The target was the Veg protein from Bacillota: MITLLEKNGLLKIRKDVEDCIGKKVILKANKGRKKTTVREGIIESAYPSIFVVKICNQYDNTRRVSYTYSDILTATVEITVCDGEERRIMIS

The starting design was an antibody Fv, numbered sequentially along each chain: VH: QVQLQESGPGLVKPSQTLSLTCSFSGFSLNSLVMGFGWIRQPSGKGLEWLAHIILLDDKNYNPSLKSRLTISKDTSKNQVSLKITSVTAADTAVYFCAHGYSPETGFDYWGQGTLVTVSS VL: DIQMTQSTSSLSASVGDRVTITCRASQSVGDYLNWYQQKPGKAVKLLIYYASDLVSGVPSRFSGSGSGTDYTLTISSLQQEDFATYFCQQTDSNPLTFGQGTKLEIK

A model of the two together, with the target as the first chain:
Amino acid sequence: MITLLEKNGLLKIRKDVEDCIGKKVILKANKGRKKTTVREGIIESAYPSIFVVKICNQYDNTRRVSYTYSDILTATVEITVCDGEERRIMIS
Amino acid sequence: QVQLQESGPGLVKPSQTLSLTCSFSGFSLNSLVMGFGWIRQPSGKGLEWLAHIILLDDKNYNPSLKSRLTISKDTSKNQVSLKITSVTAADTAVYFCAHGYSPETGFDYWGQGTLVTVSS
Amino acid sequence: DIQMTQSTSSLSASVGDRVTITCRASQSVGDYLNWYQQKPGKAVKLLIYYASDLVSGVPSRFSGSGSGTDYTLTISSLQQEDFATYFCQQTDSNPLTFGQGTKLEIK
Repeated sequence: MITLLEKNGLLKIRKDVEDCIGKKVILKANKGRKKTTVREGIIESAYPSIFVVKICNQYDNTRRVSYTYSDILTATVEITVCDGEERRIMIS
Repeated sequence: QVQLQESGPGLVKPSQTLSLTCSFSGFSLNSLVMGFGWIRQPSGKGLEWLAHIILLDDKNYNPSLKSRLTISKDTSKNQVSLKITSVTAADTAVYFCAHGYSPETGFDYWGQGTLVTVSS
Repeated sequence: DIQMTQSTSSLSASVGDRVTITCRASQSVGDYLNWYQQKPGKAVKLLIYYASDLVSGVPSRFSGSGSGTDYTLTISSLQQEDFATYFCQQTDSNPLTFGQGTKLEIK
């Protein structure tokens, strides 16, 4: 059973992610808990349980990666929204 | 138009510090996760990844060389550097500088390499 | 450390042949697998990233496949310029590691 505090935290994170759809983000994540990876992408879409980030490279190829809002709540993934080079805002 | 050029001492005596510089050109530095790596290849042997640095200054080192490695960048000079302390004959290799968008997507541009020989 | 094994160190083939080069990881690398081409006197060239994604400008005769621990580079119709040494590389875990290489030689 998810506690009321945990449910409220997940709902806030989901709202913050939804407000940032289309924005450039930097993601720091432990892949399978083996290493921290650093990725740059765009929040593409948000769903009730997951959101999708589009990771682009210099070849104009994309890879879509999904995350849960629990991944943010537990800091398994850290997402920083880029508001120009001078401002970065962490979703938490 | 992307170019990478390694510069090194050629010959280094054992126990000294090996210093390598990579000069790069033709990059648009518009991504904070793009970066540069160092890979070496001893004669007749395979490739060994040494280190990688991205523009955010996140650094990763091969733990087999532990504290002997230092990678740094100076984007105002378009340079990336690697130092290897306390060298031995096992550090004799061709040293490559390489560029990648991220380590996960590989190194898409490589220099031609510079030979470093460790000998008394 | 994840060991990358290319079981064949040398492979002979003729122009026009279909060639496969294999790479096995000591544990799953989750499609974080790249392929490189190395020729004497030339810069190393990235061919394939994410196991199967072809780098822009690499001829379409090159393709990558596989998952988990087992990966394959395929050249569908070998050309004269394809004689080189081919390396796989995993990027799932540090240290980043390469296979020992497969030298593709003219028959």

All structures and outcomes described here were predicted computationally, and none has been tested by experiment.

The first variant carried H:T105W in CDR-H3 (H: and L: mark the binder's heavy and light chains; target residues have no prefix). The threonine had no persistent contact with the target. The swap was expected to enhance affinity, and this variant became the current lead. The tryptophan packed against N57 and R63 and its backbone hydrogen-bonded to Y59, while H:S102 and H:G106 gained hydrogen bonds and H:D108 lost its bond to Q58. The large ring probably filled space that threonine could not reach.

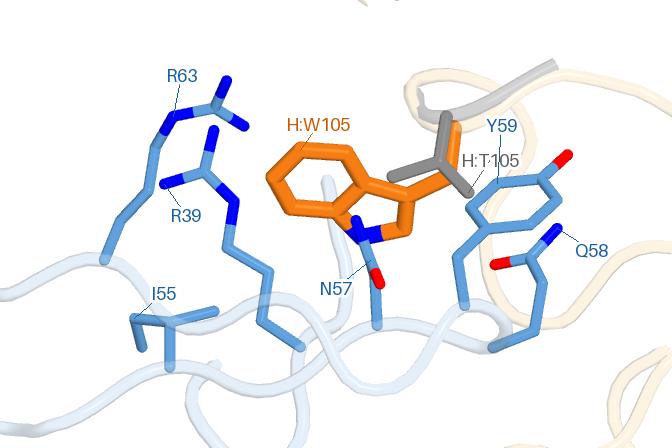
H:T105W near N57, Y59 and R63, with the old side chain in gray, the new one in orange and target residues in blue. Throughout, dashed lines are the polar contacts of just the one model drawn; the text goes by what most predictions agree on, which may be fewer bonds.

H:S31K/H:L32Y/L:N94D replaced a serine hydrogen-bonded to E40, a leucine resting on I26 and an asparagine whose backbone paired with that of K34. This variant was expected to be a weaker binder than the current lead. It could not be placed reliably on the target, so no contacts were available to explain the result.

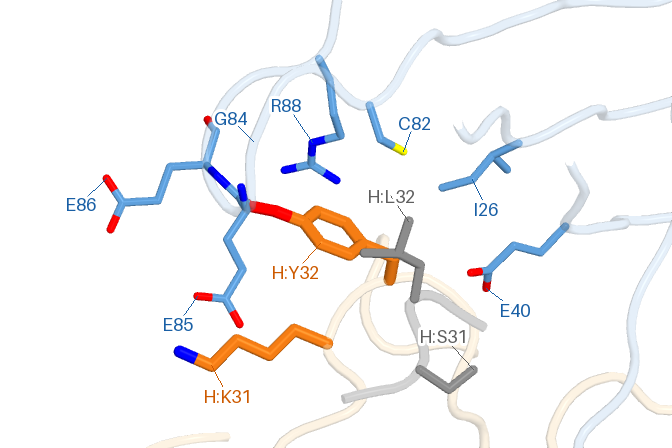
H:S31K and H:L32Y near I26, E40 and C82.

H:W105I exchanged the tryptophan lying against N57 and R63 for isoleucine. The swap was predicted to destabilize the complex. No dependable binding geometry emerged, although a short, branched side chain may be a poor substitute for a flat ring here.

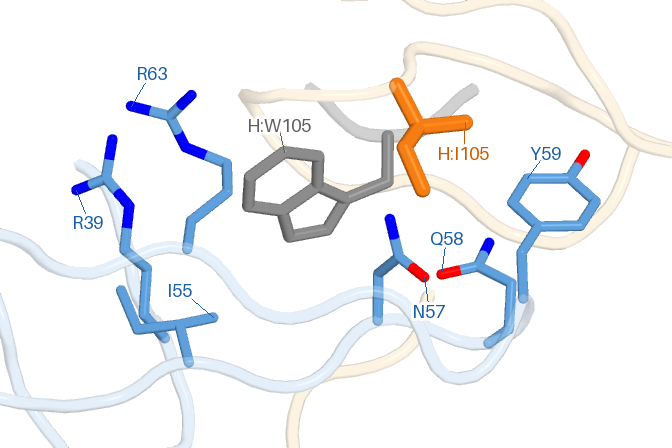
H:W105I with N57, Q58, Y59 and R63.

In H:L56T/H:N60E/H:P103T, only the CDR-H2 leucine had been in steady contact with the target, at I26. The modelled interface improved greatly, and all three swaps passed into the current lead. H:E60 formed a salt bridge with K35 and H:T103 hydrogen-bonded to the same lysine, whereas H:T56 gave up the contact with I26. Elsewhere, the H:L32 backbone bonded to E40 and H:E104 packed against T37. Giving K35 acidic and polar partners plausibly helped, but no swap was tested alone.

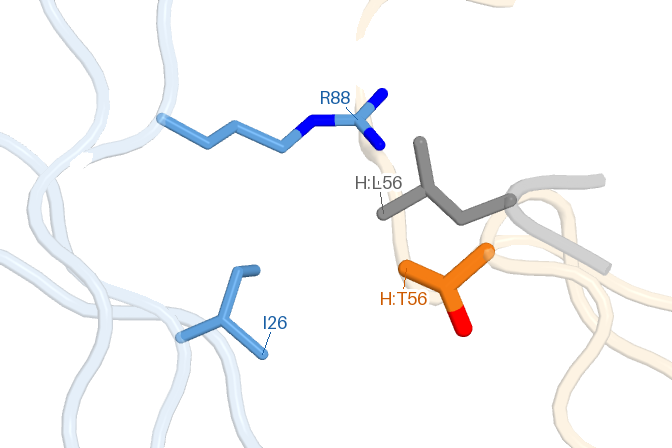
H:L56T beside I26 and R88.

L:S93D/L:N94Q altered CDR-L3 residues that lay against K34 and K35, respectively. Predicted affinity was essentially unchanged, and the current lead was kept. L:Q94 preserved the packing with K35, but L:D93 only grazed K31, and the hydrogen bonds from H:S102 and H:T103 disappeared. The added negative charge apparently found no firm partner in this variant.

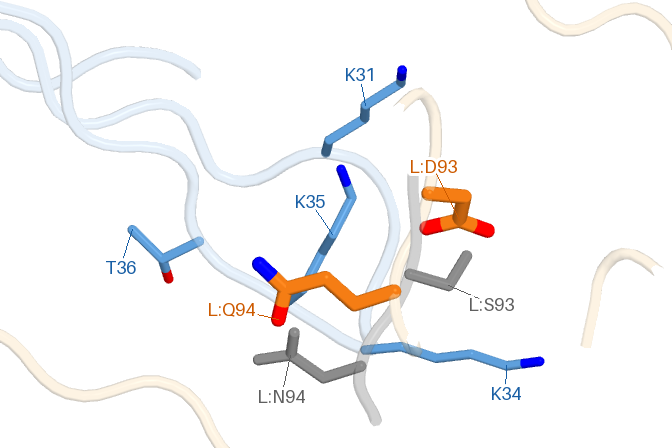
L:S93D/L:N94Q alongside K31, K34 and K35.

H:G35A/H:W105T changed a glycine with no lasting target contact and restored threonine in place of the tryptophan on N57 and R63. The pair was expected to reduce affinity. H:A35 still made no steady contact, H:T105 merely brushed N57, and neighbouring H:S102, H:T103 and H:E104 all lost contacts. Removal of the ring was the likelier cause, given the first variant, though an effect of the alanine could not be excluded.

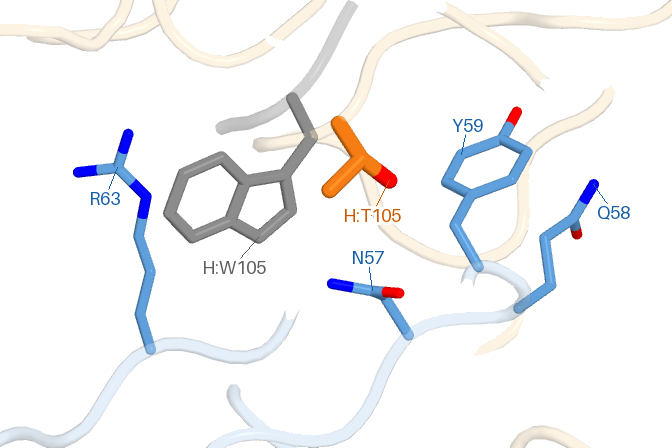
H:W105T facing N57, Q58, Y59 and R63.

L:D92N removed the charge from a CDR-L3 aspartate that formed a salt bridge with K31. The modelled interface was neither better nor worse, and the swap was not retained. The asparagine made only a glancing contact with K35. The bridge to K31 therefore seemed to contribute little, as is common for ion pairs exposed to water.

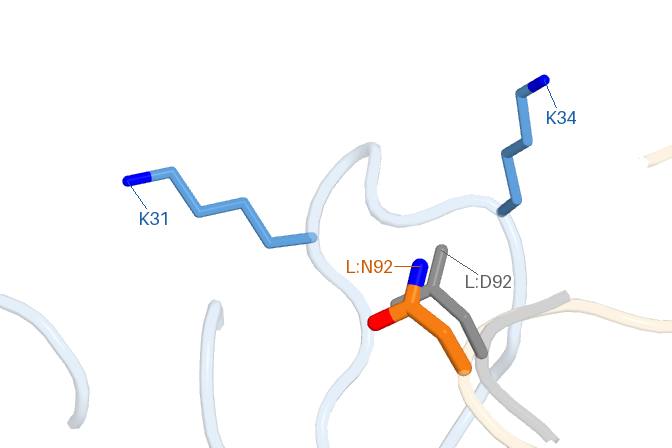
L:D92N near K31 and K34.

H:D108L/L:Y49I/L:V55K changed the surroundings of Y59. The aspartate had packed against Q58 and Y59, the framework tyrosine had touched Y59 and hydrogen-bonded to N61, and the valine had scarcely reached Y59. Together the swaps were predicted to destabilize the complex. H:L108 and L:I49 still met Y59 and L:K55 stayed marginal, but the contacts these positions had made with Q58 and N61 were gone. Aliphatic side chains may suit the target's tyrosine ring while serving its neighbouring amides poorly.

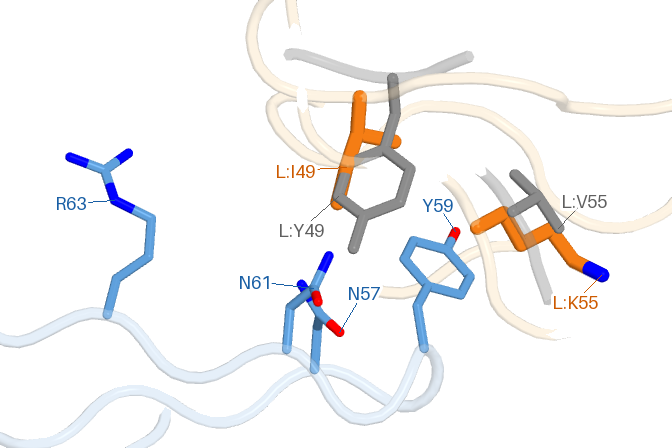
L:Y49I and L:V55K with N57, Y59 and N61.

H:W105F/L:S93D put a smaller aromatic ring in place of the tryptophan on N57 and R63, and an aspartate in place of the serine on K34. The result was expected to be a stronger binder and became the current lead. H:F105 kept the tryptophan's contacts and also packed against Y59. L:D93 lay against R33 and hydrogen-bonded to the backbone of K34 and K35, while salt bridges appeared from L:D1 to K34 and from L:D92 to R33. A snugger ring, a better match to this basic loop, or both could account for the gain; L:S93D had brought no benefit when paired with L:N94Q.

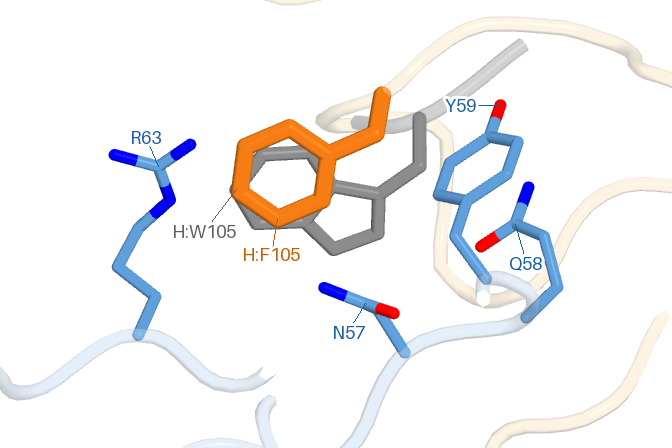
H:W105F among N57, Q58, Y59 and R63.

H:Y101S/L:N94Q/L:L96W replaced a tyrosine spanning C56, N57 and Q58, an asparagine contacting K34 and K35, and a leucine touching K35. The modelled interface deteriorated sharply. Neither H:S101 nor L:W96 held a steady contact, L:Q94 retained only K34, and the hydrogen bonds from H:S102 and H:T103 were lost. Serine was probably too small to cover the tyrosine's patch, and tryptophan may have fitted badly near K35, but the effects could not be separated.

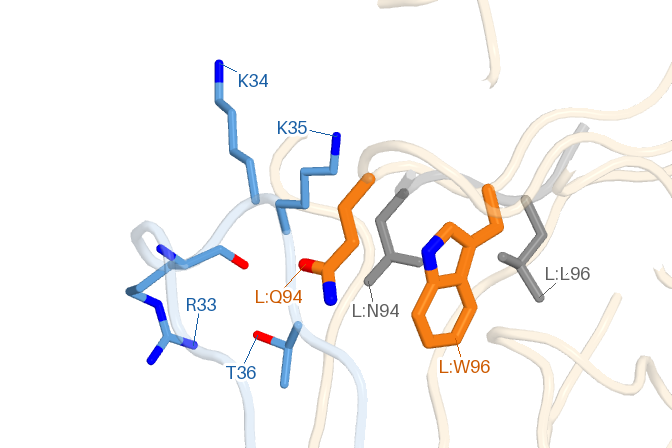
L:N94Q and L:L96W beside R33, K34, K35 and T36.

H:V33A/H:D108G/L:Y49D shortened a valine lying across V38, R39 and E40, the aspartate against Q58 and Y59, and the tyrosine contacting Y59 and N61. This combination was expected to reduce affinity substantially. H:A33 and H:G108 hardly reached their former partners, and the H:F105 backbone lost its bond to Y59. L:D49 formed a salt bridge with R63, but L:D53 lost its own. The rearranged ion pairs seemingly could not compensate for lost packing on both the target strand and the Y59 loop.

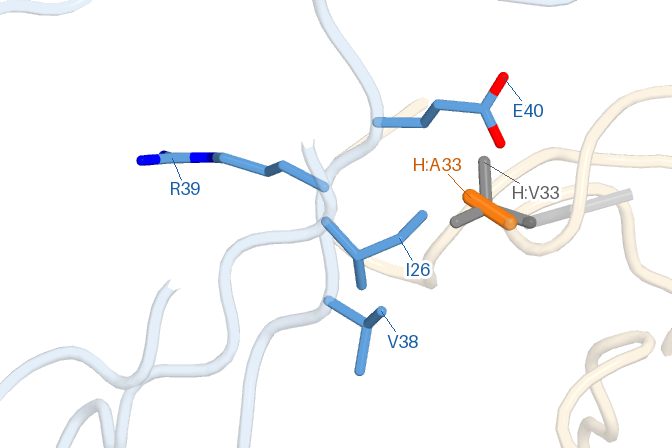
H:V33A next to I26, V38, R39 and E40.

H:Y101W enlarged the aromatic residue covering C56, N57 and Q58. Predicted binding strength stayed about level, so the current lead kept its tyrosine. Tryptophan covered the same residues, although the bridge from L:D53 to R63 was lost. This patch appeared to accept either ring without rewarding the extra bulk.

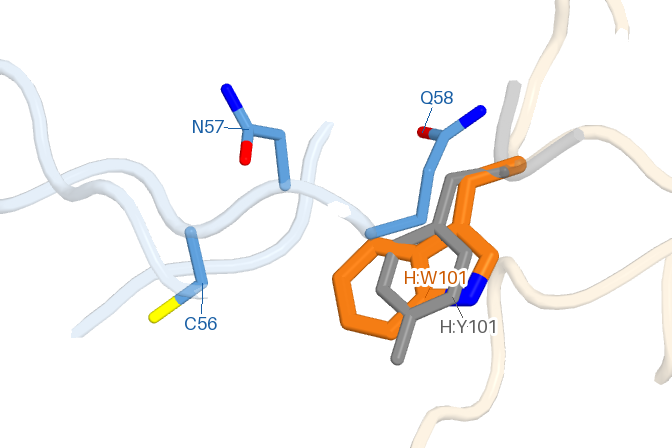
H:Y101W with C56, N57 and Q58.

H:F105I/L:Y49F/L:Y50W altered the phenylalanine against N57, Y59 and R63, the tyrosine at Y59 and N61, and the CDR-L2 tyrosine on R63. A weaker binder was predicted. H:I105 touched N57 and Y59 but lost R63 and the backbone bond to Y59. L:F49, lacking the hydroxyl, no longer bonded to N61, while L:W50 stayed against R63. The result agreed with the earlier isoleucine at H:105, although the light-chain swaps may also have contributed.

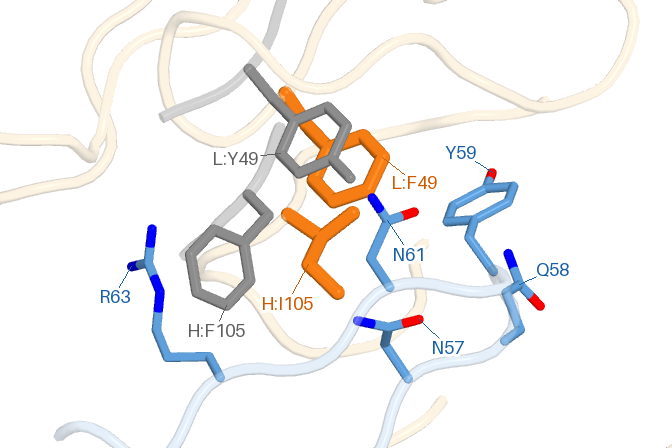
H:F105I and L:Y49F around N57, Y59, N61 and R63.

H:H99Q/H:G106I/L:P95F replaced a histidine at the fringe of Q58, a glycine whose backbone hydrogen-bonded to Q58, and a proline just reaching K34. These swaps were predicted to destabilize the complex severely. No trustworthy arrangement of the partners was obtained, leaving the cause open. Glycine and proline often set loop shape, so either replacement could have distorted a binding loop.

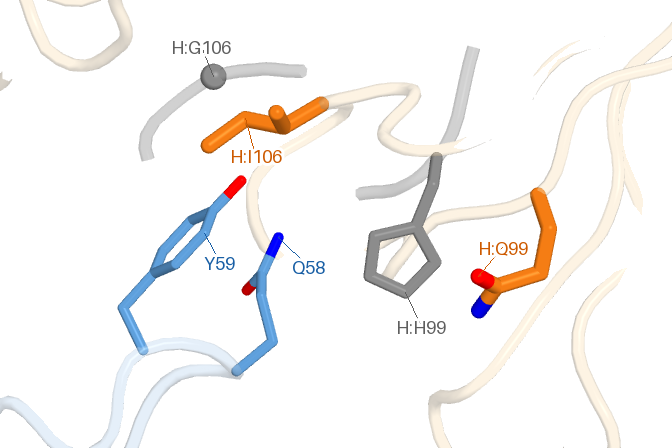
H:H99Q and H:G106I near Q58 and Y59.

H:L32P changed the CDR-H1 leucine that rested on I26 and bonded through its backbone to E40. The swap was expected to leave affinity much as it was, and it was not carried forward. Proline packed against both I26 and E40 without that hydrogen bond, and the H:S102 backbone gained a bond to K35. These gains and losses may have cancelled.

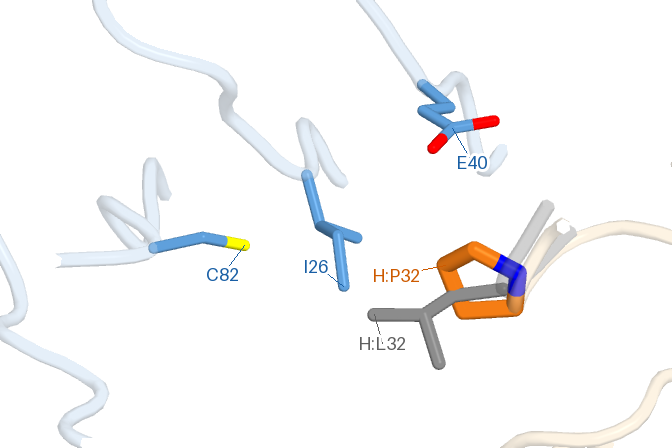
H:L32P beside I26, E40 and C82.

H:T103Y/H:G106W introduced aromatic rings at the threonine hydrogen-bonded to K35 and the glycine bonded to Q58. The modelled interface deteriorated markedly. H:Y103 packed against K35, T37 and R39, but H:W106 found no stable contact. Between them, H:E104 traded its salt bridge with R39 for one with R63, and H:F105 lost its backbone bond to Y59. The added bulk probably displaced CDR-H3. Both variants that replaced H:G106 fared much worse, which suggested a need for glycine without isolating it.

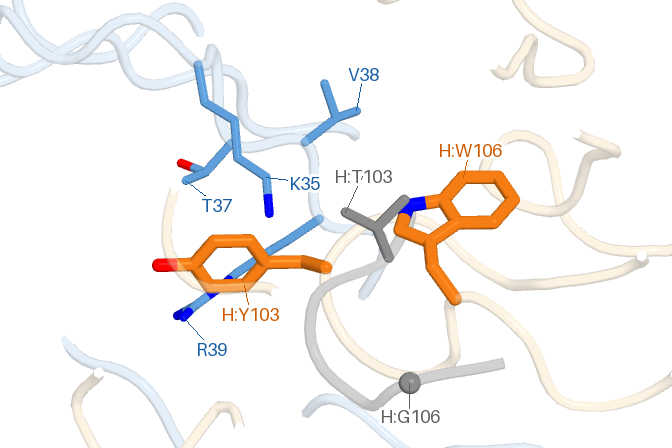
H:T103Y/H:G106W with K35, T37, V38 and R39.

The best design overall was the lead established by H:W105F/L:S93D, which differed from the start by H:L56T/H:N60E/H:P103T/H:T105F/L:S93D. It was expected to be a much stronger binder than the starting Fv, and its interface was predicted with moderate confidence.

Its sequence was: VH: QVQLQESGPGLVKPSQTLSLTCSFSGFSLNSLVMGFGWIRQPSGKGLEWLAHIILTDDKEYNPSLKSRLTISKDTSKNQVSLKITSVTAADTAVYFCAHGYSTEFGFDYWGQGTLVTVSS VL: DIQMTQSTSSLSASVGDRVTITCRASQSVGDYLNWYQQKPGKAVKLLIYYASDLVSGVPSRFSGSGSGTDYTLTISSLQQEDFATYFCQQTDDNPLTFGQGTKLEIK

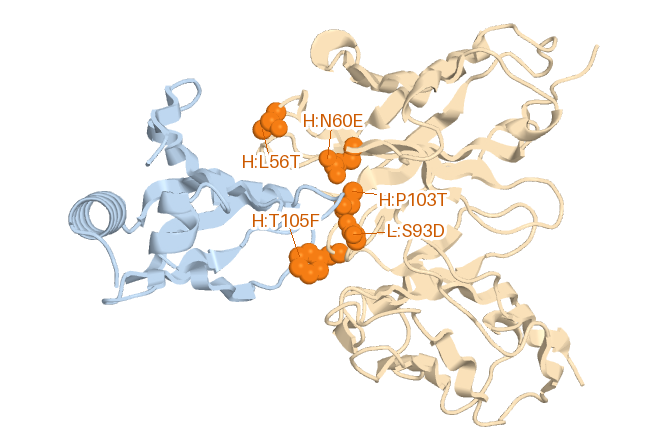
The whole final complex, with the target in pale blue, the binder in pale orange and side chains that differ from the start as orange spheres.

Overall, the predictions favored aromatic packing against the target surface from C56 to R63. The clearest preference was for a ring at H:105, phenylalanine in the best design, over threonine or isoleucine, while H:101 accepted tyrosine or tryptophan. Evidence from combined swaps also supported keeping glycine at H:106, aspartate at H:108, tyrosine at L:49 for Y59 and N61, and valine at H:33 against V38 to E40.

Along the basic stretch from R33 to R39, the predictions favored acidic and small polar partners: H:T103 at K35, H:E104 at R39, L:D93 along R33 to K35, and H:E60, which bonded to the T36 backbone in the best design. Their individual contributions remained unresolved, whereas H:32 and L:92 each tolerated the single swap tried there. The predictions disfavored combinations that trimmed the main packing side chains, removed the hydroxyl at L:49 or placed a bulky residue at H:106.